# Mutating a nanobody against a DUF3850 domain-containing protein

Target sequence: MKIQIVLTDGAIRNSYINLRGHLDKFADRFIGAADMTRKGQYLKLDVGSGVSFETDVCGKHQRFRNRSVLKVLNDRFNFVAGDVLVIEQLTEGNWKVSIA

Starting nanobody (VHH): QVQLQESGGGLVQAGGSLRLSCAASGTDIGKQPIGWYRQAPGKQREWVAGILDDGDPNYADFVKGRFTISRDNAKNTVFLQMNSLKPEDTAVYYCNRLGGRRRSRESPWGKGTQVTVSS

Computed backbone of the complex, before any changes:
Amino acid sequence: MKIQIVLTDGAIRNSYINLRGHLDKFADRFIGAADMTRKGQYLKLDVGSGVSFETDVCGKHQRFRNRSVLKVLNDRFNFVAGDVLVIEQLTEGNWKVSIA
Amino acid sequence: QVQLQESGGGLVQAGGSLRLSCAASGTDIGKQPIGWYRQAPGKQREWVAGILDDGDPNYADFVKGRFTISRDNAKNTVFLQMNSLKPEDTAVYYCNRLGGRRRSRESPWGKGTQVTVSS
């Protein structure tokens, strides 16, 4: 399964990956509430170069809770609005994040 | 090389509308993620809107619902419908592949189409 995300200035500035319209691509167990004490089960995001992150998906805000994912990628690639992320499912709980 | 040709620009009063066209030759535009960009004098080119190869439309924050991107595969063309135009929208508008900035040799910029919004 593959998700494409077009980054906006707001998403880059606030370091979040907007999953609007894609929540149904994640099993319900990975989706948590806005409250950080009620997180979903963690999935693993491989961002390349031997680096990976664990995160759940915030159901209310429809994004990966861990903002370090985009921060690390932005430090590496210096994103601008209109850049495209590719998020590919390797297993139910393991995903890869790359640029288009 | 992919050739994308912009058209539909012109002079319009504030509050007016224009429809820009991005016609492709040498490739099937329905299989390409395509974006509209704009460049005002003295400013850097900035992304305006994009449509993914699955048809998912995406917009820059400043658009705020005023523009609509669409694709007509029969015409091999991507459109940008611009409503509620403001003087700040005055720029040369270009289309290109989304993400093409990182592959500049494969995604050269066209001449663009001028949009001028008078107050």
């Amino acid at each position: 399964m593959k998700i494409q995300i077009v980054l906006t200035d707001g998403a880059i500035r606030n370091s979040y990956i907007n999953l609007r319209g894609h929540l149904d691509k994640f099993a319900d167990r990975f989706i948590g509430a806005a409250d950080m004490t009620r997180k979903g089960q963690y999935l693993k995001l491989d961002v390349g170069s031997g680096v990976s992150f664990e995160t759940d998906v915030c159901g209310k805000h429809q994004r990966f809770r861990n903002r370090s994912v985009l921060k690390v990628l932005n430090d590496r690639f210096n994103f601008v609005a209109g850049d495209v992320l590719v998020i590919e499912q390797l297993t139910e709980g393991n995903w890869k994040v790359s640029i288009a | 090389q992919v050739q994308l040709q912009e058209s539909g620009g012109g002079l319009v009063q504030a509050g007016g509308s224009l429809r820009l066209s991005c016609a492709a030759s040498g490739t099937d535009i329905g299989k390409q993620p395509i974006g509209w960009y704009r460049q005002a004098p003295g400013k850097q080119r900035e992304w305006v809107a994009g449509i993914l190869d699955d048809g998912d439309p995406n917009y820059a924050d400043f658009v705020k619902g005023r523009f609509t991107i669409s694709r007509d595969n029969a015409k091999n063309t991507v459109f940008l419908q611009m409503n509620s135009l403001k003087p700040e929208d005055t720029a040369v508008y270009y289309c290109n592949r989304l993400g093409g900035r990182r592959r500049s040799r494969e995604s050269p910029w066209g001449k663009g189409t001028q949009v001028t919004v008078s107050s």

The target was a DUF3850 domain-containing protein from the Alteromonas/Salinimonas group. Residues are numbered sequentially along each chain, with no antibody numbering scheme.

The site combined small hydrophobic side chains (Val6, Val80, Ala81, Val84) with polar Gln4 and acidic Asp83. In the starting binder, framework Trp47 covered target Val6, Ala81 and Gly82, and framework Asp61 hydrogen-bonded to the backbone of target Gly10. CDR2 lay across target Gln4 and Val6, while CDR3 reached the stretch from Phe77 to Val84.

All structures here were predicted, and the binding verdicts were computed from their interfaces rather than measured. Each trial was compared with the baseline, the best design up to that point.

## Trial 1: Arg102→Gly

Arg102→Gly in CDR3 was predicted to bind better and became the baseline. The arginine had formed a salt bridge with target Asp83 and a hydrogen bond to the Phe77 backbone, whereas glycine only grazed target Ile99 and Ala100. However, binder Arg101 took over the Phe77 bond, and binder Leu98 gained contact with target Gly82. A flexible glycine may have let this version of the loop settle more comfortably.

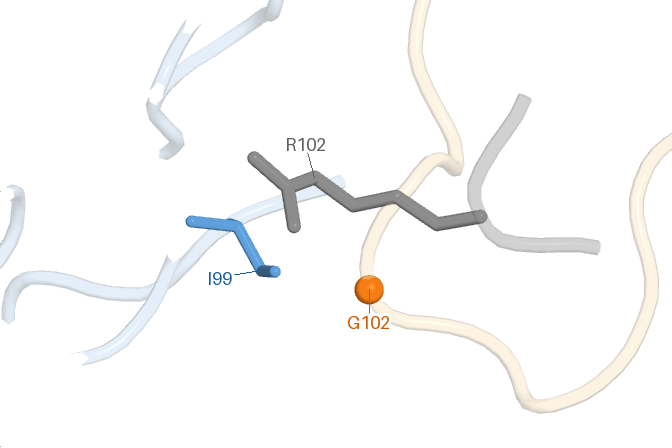
Arg102→Gly near target Ile99, with the old binder laid onto the new pose, the old side chain in gray, the new residue in orange and the target in blue. These views use one predicted model apiece and draw its polar contacts as dashes; only those that persist from model to model count as bonds in the text.

## Trial 2: Asn58→Thr

With Asn58→Thr in CDR2, the design ranked lower and was dropped. Both side chains rested against target Val6, but binder Leu98 lost its contact with target Gly82. Threonine branches close to the backbone and may have nudged the fit in this background.

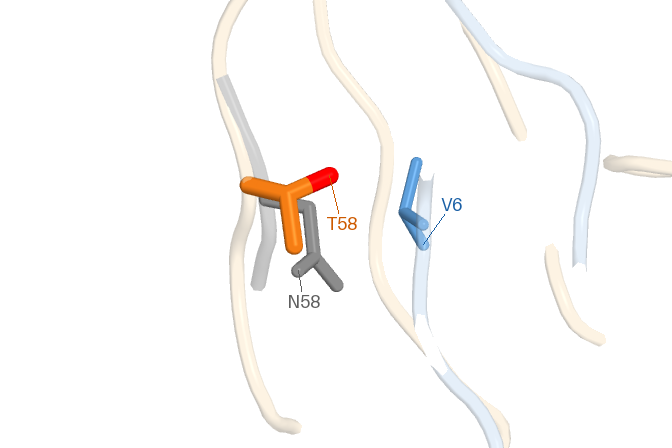
Asn58→Thr beside target Val6.

## Trial 3: Pro33→Val

Pro33→Val in CDR1 gave a poorer predicted binder, so proline stayed. Proline had made no consistent target contact. Valine brushed target Gln4, and binder Leu98 picked up target Val6. These gains did not explain the decline.

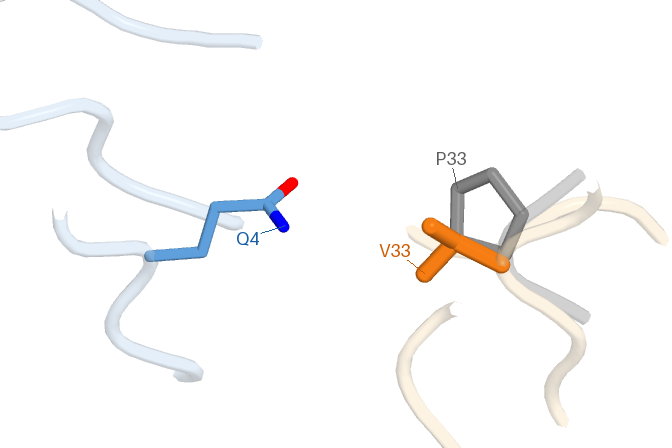
Pro33→Val with target Gln4.

## Trial 4: Asp53→Thr

The CDR2 mutation Asp53→Thr ranked about the same, leaving the baseline unchanged. Aspartate had hydrogen-bonded to target Gln4, while threonine found no lasting partner. That particular bond apparently contributed little, as often happens when water can satisfy the same groups.

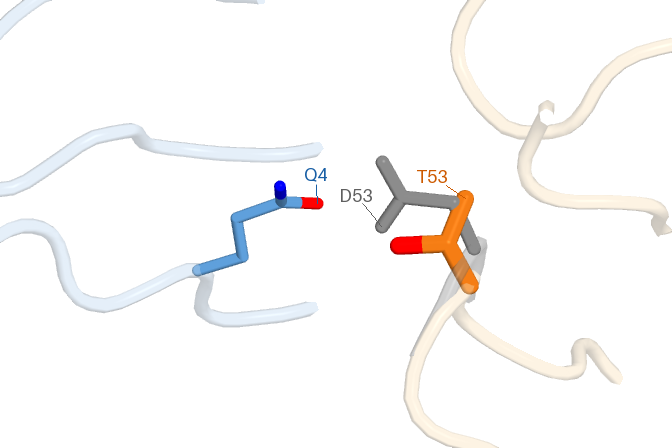
Asp53→Thr with target Gln4.

## Trial 5: Asp53→Thr, Asp56→Ile, Asn58→Thr

Combining Asp53→Thr, Asp56→Ile and Asn58→Thr in CDR2 made binding less likely, by the model, and the set was discarded. Position 53 traded its hydrogen bond to target Gln4 for a faint touch, Ile56 just reached target His22, and Thr58 stayed on target Val6. Binder Leu98 again lost target Gly82. This resembled trial 2, though the effect could not be assigned to Thr58 alone.

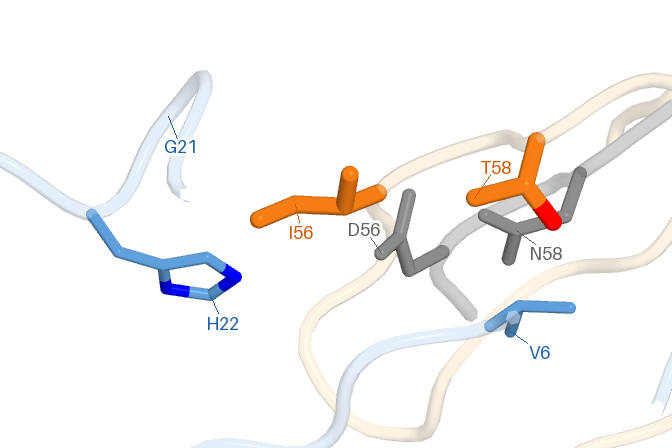
Asn58→Thr and Asp56→Ile with target Val6, Gly21 and His22.

## Trial 6: Asp53→Thr, Asp56→Ile, Pro57→Thr

Asp53→Thr, Asp56→Ile and Pro57→Thr, all in CDR2, were together predicted to bind far worse and were not kept. Ile56 settled against target Gly21 and His22, and binder Asp61 gained a salt bridge with target Arg13. Against that, the hydrogen bond to target Gln4 disappeared, and binder Leu98 left target Gly82 and Val84. Position 57 had no stable contact either way, so any effect of losing the rigid proline was probably on loop shape.

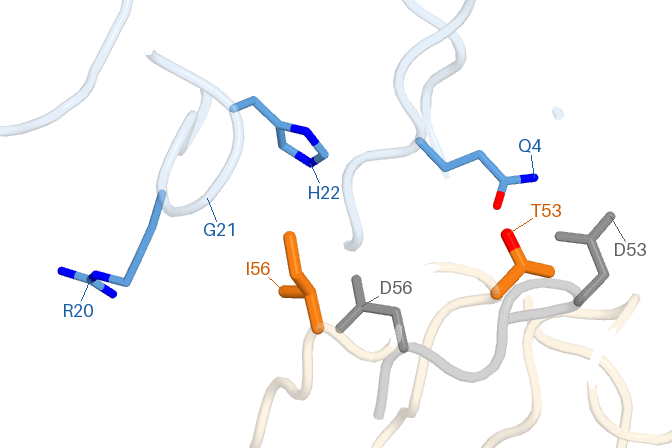
Asp56→Ile and Asp53→Thr with target Gln4, Arg20, Gly21 and His22.

## Trial 7: Pro33→Val, Leu52→Thr, Gly102→Arg

A variant with Pro33→Val in CDR1, Leu52→Thr in CDR2 and Gly102→Arg in CDR3 ranked far lower, and the baseline held. Leu52 had covered target Gln4 and Val6, which the shorter threonine hardly reached. Val33 leaned on Gln4, and Arg102 only skimmed target Ile99 and Ala100.

Binder Asp54 and Asp56 gained contacts with target His22, and Asp54 formed a salt bridge with target Lys25. Meanwhile, binder Asp61 lost target Gly10 and binder Leu98 lost target Gly82. The gains around His22 seemingly could not offset a looser fit elsewhere.

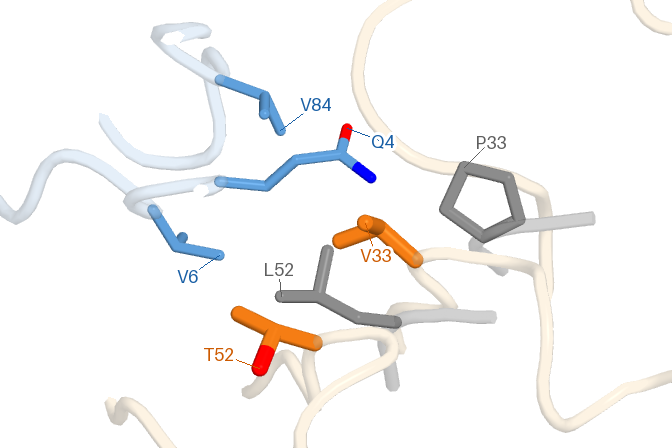
Leu52→Thr and Pro33→Val with target Gln4, Val6 and Val84.

## Trial 8: Asp53→Ile, Pro57→Thr, Gly100→Ala, Arg101→His

Asp53→Ile and Pro57→Thr in CDR2, with Gly100→Ala and Arg101→His in CDR3, produced a much poorer predicted binder that was set aside. Arg101 had bonded to the backbone of target Phe77 and Asn78 and paired with Asp83. Histidine, shorter and mostly neutral, kept only the contact with target Val80.

The backbone hydrogen bond between binder Gly100 and target Ala100 also vanished, as did the bonds to target Gln4 and Gly10, and the binder shifted. Losing the charge near Asp83 was one plausible cause among several.

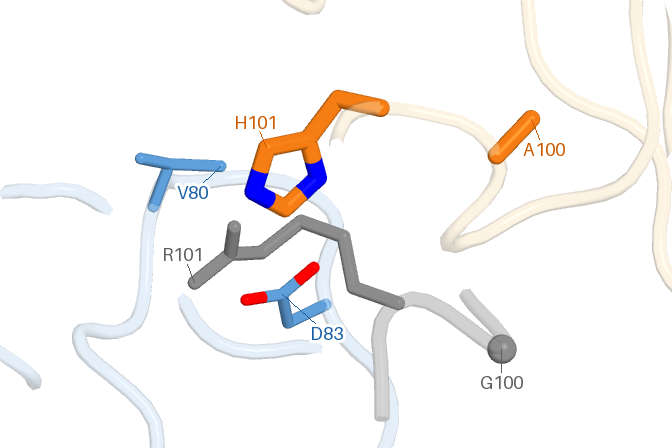
Arg101→His and Gly100→Ala with target Val80 and Asp83, the old binder superimposed on the new pose.

## Trial 9: Leu52→Thr

On its own, Leu52→Thr in CDR2 was predicted to bind far worse and was rejected. Leucine had spanned target Gln4 and Val6, but the variant could not be placed reliably, so there were no new contacts to interpret. With the rest of CDR2 unchanged, leucine's greasy bulk appeared to be important.

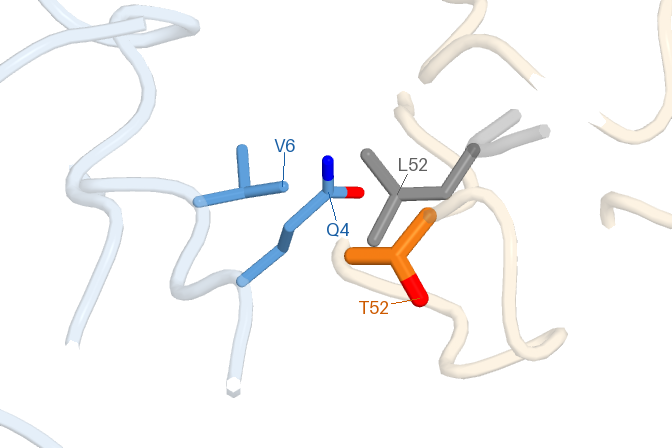
Leu52→Thr with target Gln4 and Val6.

## Trial 10: Leu52→Thr, Asp53→Thr, Asn58→Thr

Made together in CDR2, Leu52→Thr, Asp53→Thr and Asn58→Thr ranked higher, and all three entered the baseline. Thr52 kept contact with target Gln4, while Thr53 nestled against it and made both backbone and side-chain hydrogen bonds. Thr58 remained on target Val6. Binder Leu98 moved from target Gly82 to Val6, which position 52 had vacated, and binder Pro33 gained target Val84.

Singly, these mutations had ranked far lower, about level and lower, respectively. The smaller residue at 52 may have paid off only when its neighbors could close in around Gln4. Adding up the single results would have missed this.

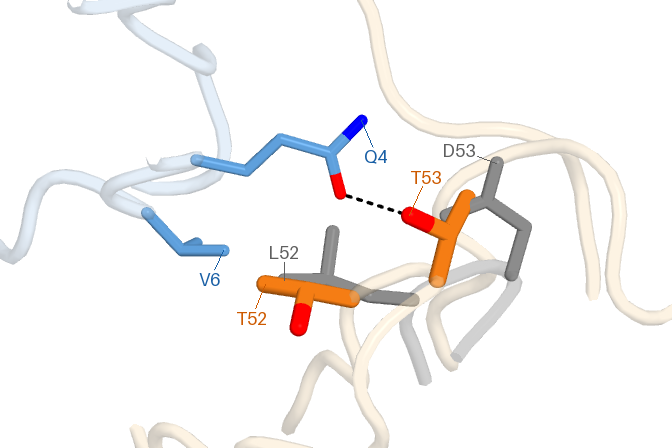
Leu52→Thr and Asp53→Thr with target Gln4 and Val6.

## Trial 11: Asp56→Ile

Predicted binding was essentially unchanged by Asp56→Ile in CDR2, so aspartate remained. Its hydrogen bond to target His22 gave way to nonpolar contact with Gly21 and His22, apparently an even exchange.

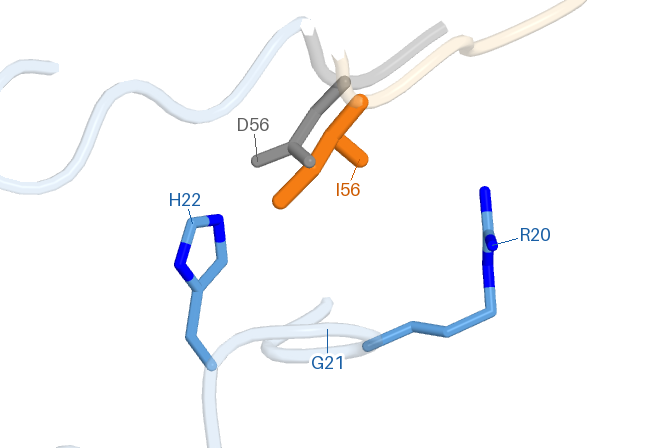
Asp56→Ile near target Arg20, Gly21 and His22.

## Trial 12: Pro33→Val, Asp54→Glu, Gly100→Val, Gly102→Arg

Pro33→Val in CDR1, Asp54→Glu in CDR2, and Gly100→Val and Gly102→Arg in CDR3 yielded a better predicted binder, which became the baseline. Binder Val100 kept the backbone bond to target Ala100 and added packing against Phe79, Asp83 and Ile99. Binder Arg101 gained contact with target Ala100 and binder Arg103 with target Val80, although Leu98 lost target Val84.

Val33 sat on target Val84 as proline had, Glu54 made only glancing contacts, and Arg102 made none that persisted. Valine filling space that glycine left empty was the most suggestive explanation, but no variant isolated it.

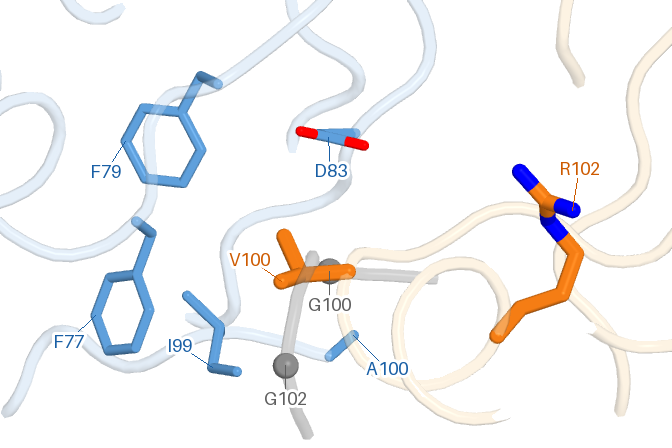
Gly100→Val and Gly102→Arg with target Phe77, Phe79, Asp83, Ile99 and Ala100.

## Trial 13: Gln32→Asn, Thr52→Leu, Pro57→Thr, Arg103→Ser

By the model, Gln32→Asn in CDR1, Thr52→Leu and Pro57→Thr in CDR2, and Arg103→Ser in CDR3 made binding far less likely. None was kept, and no dependable binding arrangement emerged. In the baseline, Arg103 had lain against target Val80 and formed a salt bridge with Asp83, which serine could not reproduce. Leucine might also have crowded the rearranged CDR2 at target Gln4. Gln32 and Pro57 had no regular contacts to lose.

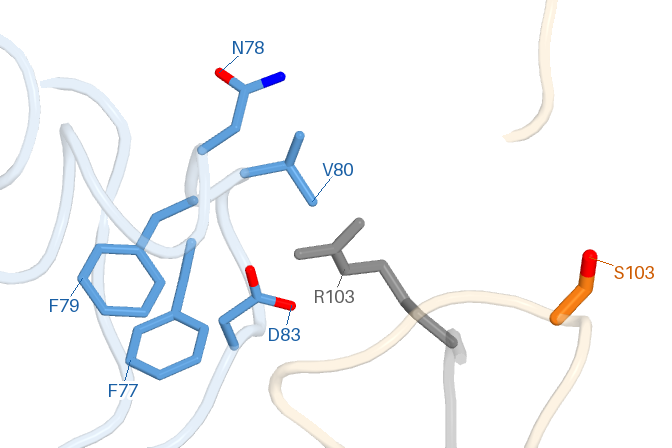
Arg103→Ser with target Phe77, Asn78, Phe79, Val80 and Asp83.

## Trial 14: Gln32→Asn, Thr58→Val, Arg103→Leu

The design carrying Gln32→Asn, Thr58→Val and Arg103→Leu, one in each CDR, ranked far lower and was dropped. Asn32 stayed off the target and Val58 preserved the contact with target Val6, but Leu103 lost both Val80 and Asp83. Binder Val100 slipped off target Phe79 and Asp83, and binder Asp56 lost its bond to target His22. New bonds to the target backbone at Gly10 and Phe77 did not compensate. Arg103 may have been helping to hold CDR3 in place.

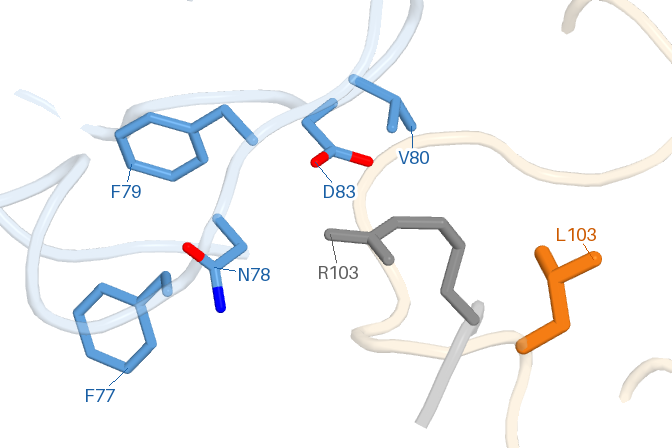
Arg103→Leu with target Phe77, Asn78, Phe79, Val80 and Asp83.

## Trial 15: Thr53→Ser, Tyr59→Leu, Leu98→Ile, Arg103→Asn

Predicted binding was far worse after Thr53→Ser and Tyr59→Leu in CDR2 plus Leu98→Ile and Arg103→Asn in CDR3, so the baseline stood. Ser53 retained the hydrogen bonds to target Gln4 but, lacking threonine's methyl group, lost the packing. Position 59 remained marginal at target Thr8, and position 98 switched from target Val6 to Val84.

Asn103 gave up target Val80 and Asp83, and binder Val100 lost its packing with target Phe79, Asp83 and Ile99. This echo of trial 14 supported an anchoring role for Arg103 without proving it.

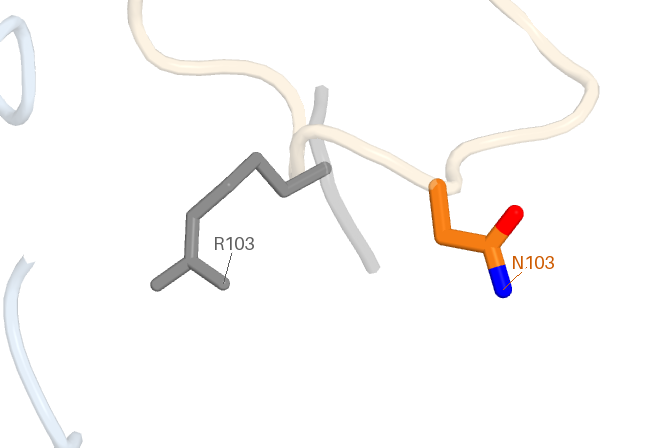
Arg103→Asn, with the old binder laid onto the new pose and no target residue near enough to draw.

## Trial 16: Thr52→Arg, Thr58→Asp, Leu98→Gln, Val100→Ser

A far poorer predicted binder came from Thr52→Arg and Thr58→Asp in CDR2 with Leu98→Gln and Val100→Ser in CDR3. It was discarded, and its placement was too uncertain to read contacts. The old side chains had fitted against target Gln4, Val6, Phe79, Asp83 and Ile99. Charged and polar replacements are costly to bury against such a largely hydrophobic surface, and arginine may have been too large at 52.

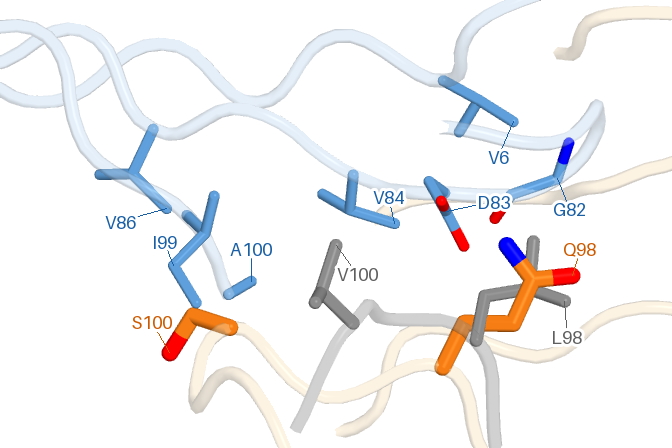
Val100→Ser and Leu98→Gln laid onto the earlier design's pose, with target residues including Val6, Asp83, Val84 and Ile99.

## Trial 17: Asp56→Ile

Repeated on the newer baseline, Asp56→Ile in CDR2 ranked about level and was not adopted. Isoleucine rested against target His22 in place of aspartate's hydrogen bond, again suggesting that either chemistry suited this spot.

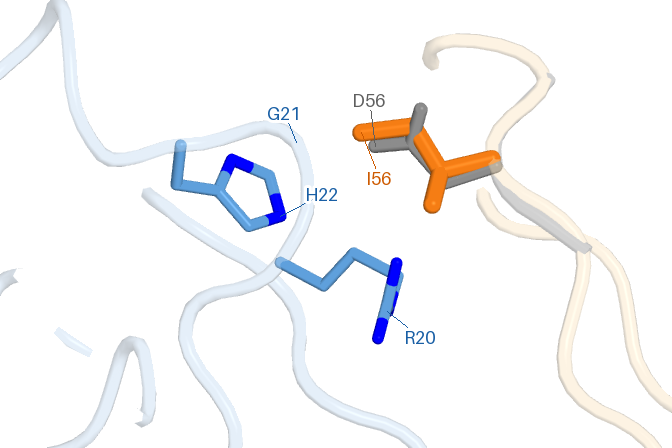
Asp56→Ile with target Arg20, Gly21 and His22.

## The resulting design

The best design came from trial 12. It ranked far higher than the start, and its interface was predicted with confidence. It carried Pro33→Val, Leu52→Thr, Asp53→Thr, Asp54→Glu, Asn58→Thr and Gly100→Val, with position 102 back at arginine.

Final sequence: QVQLQESGGGLVQAGGSLRLSCAASGTDIGKQVIGWYRQAPGKQREWVAGITTEGDPTYADFVKGRFTISRDNAKNTVFLQMNSLKPEDTAVYYCNRLGVRRRSRESPWGKGTQVTVSS

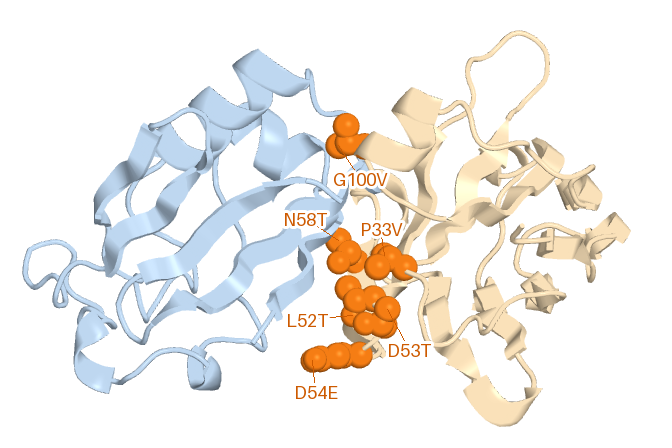
The whole final complex, with the target pale blue, the binder pale orange and side chains that differ from the start as orange spheres.

## What this target wants from a binder

The predictions favored uncharged packing over the target's strands: binder Trp47, Thr58 and Leu98 around target Val6, and binder Val33 on target Val84. At target Gln4, they favored compact Thr52 and hydrogen-bonding Thr53, introduced as a set with Thr58.

In CDR3, they favored hydrophobic Val100 against target Phe79 and Ile99, backbone hydrogen bonds from binder positions 100 and 101 to target Ala100, and an arginine paired with target Asp83. Arg101 supplied that charge early on, and Arg103 did so in the final design. Binder position 56 accepted aspartate or isoleucine, and improved designs had either glycine or arginine at 102.

The changes to avoid, by these predictions, were installing the CDR2 threonines piecemeal, removing the arginine at target Asp83, making the packing positions strongly polar, and replacing binder Pro57. The last three were tested only alongside other mutations, so their individual costs remained uncertain.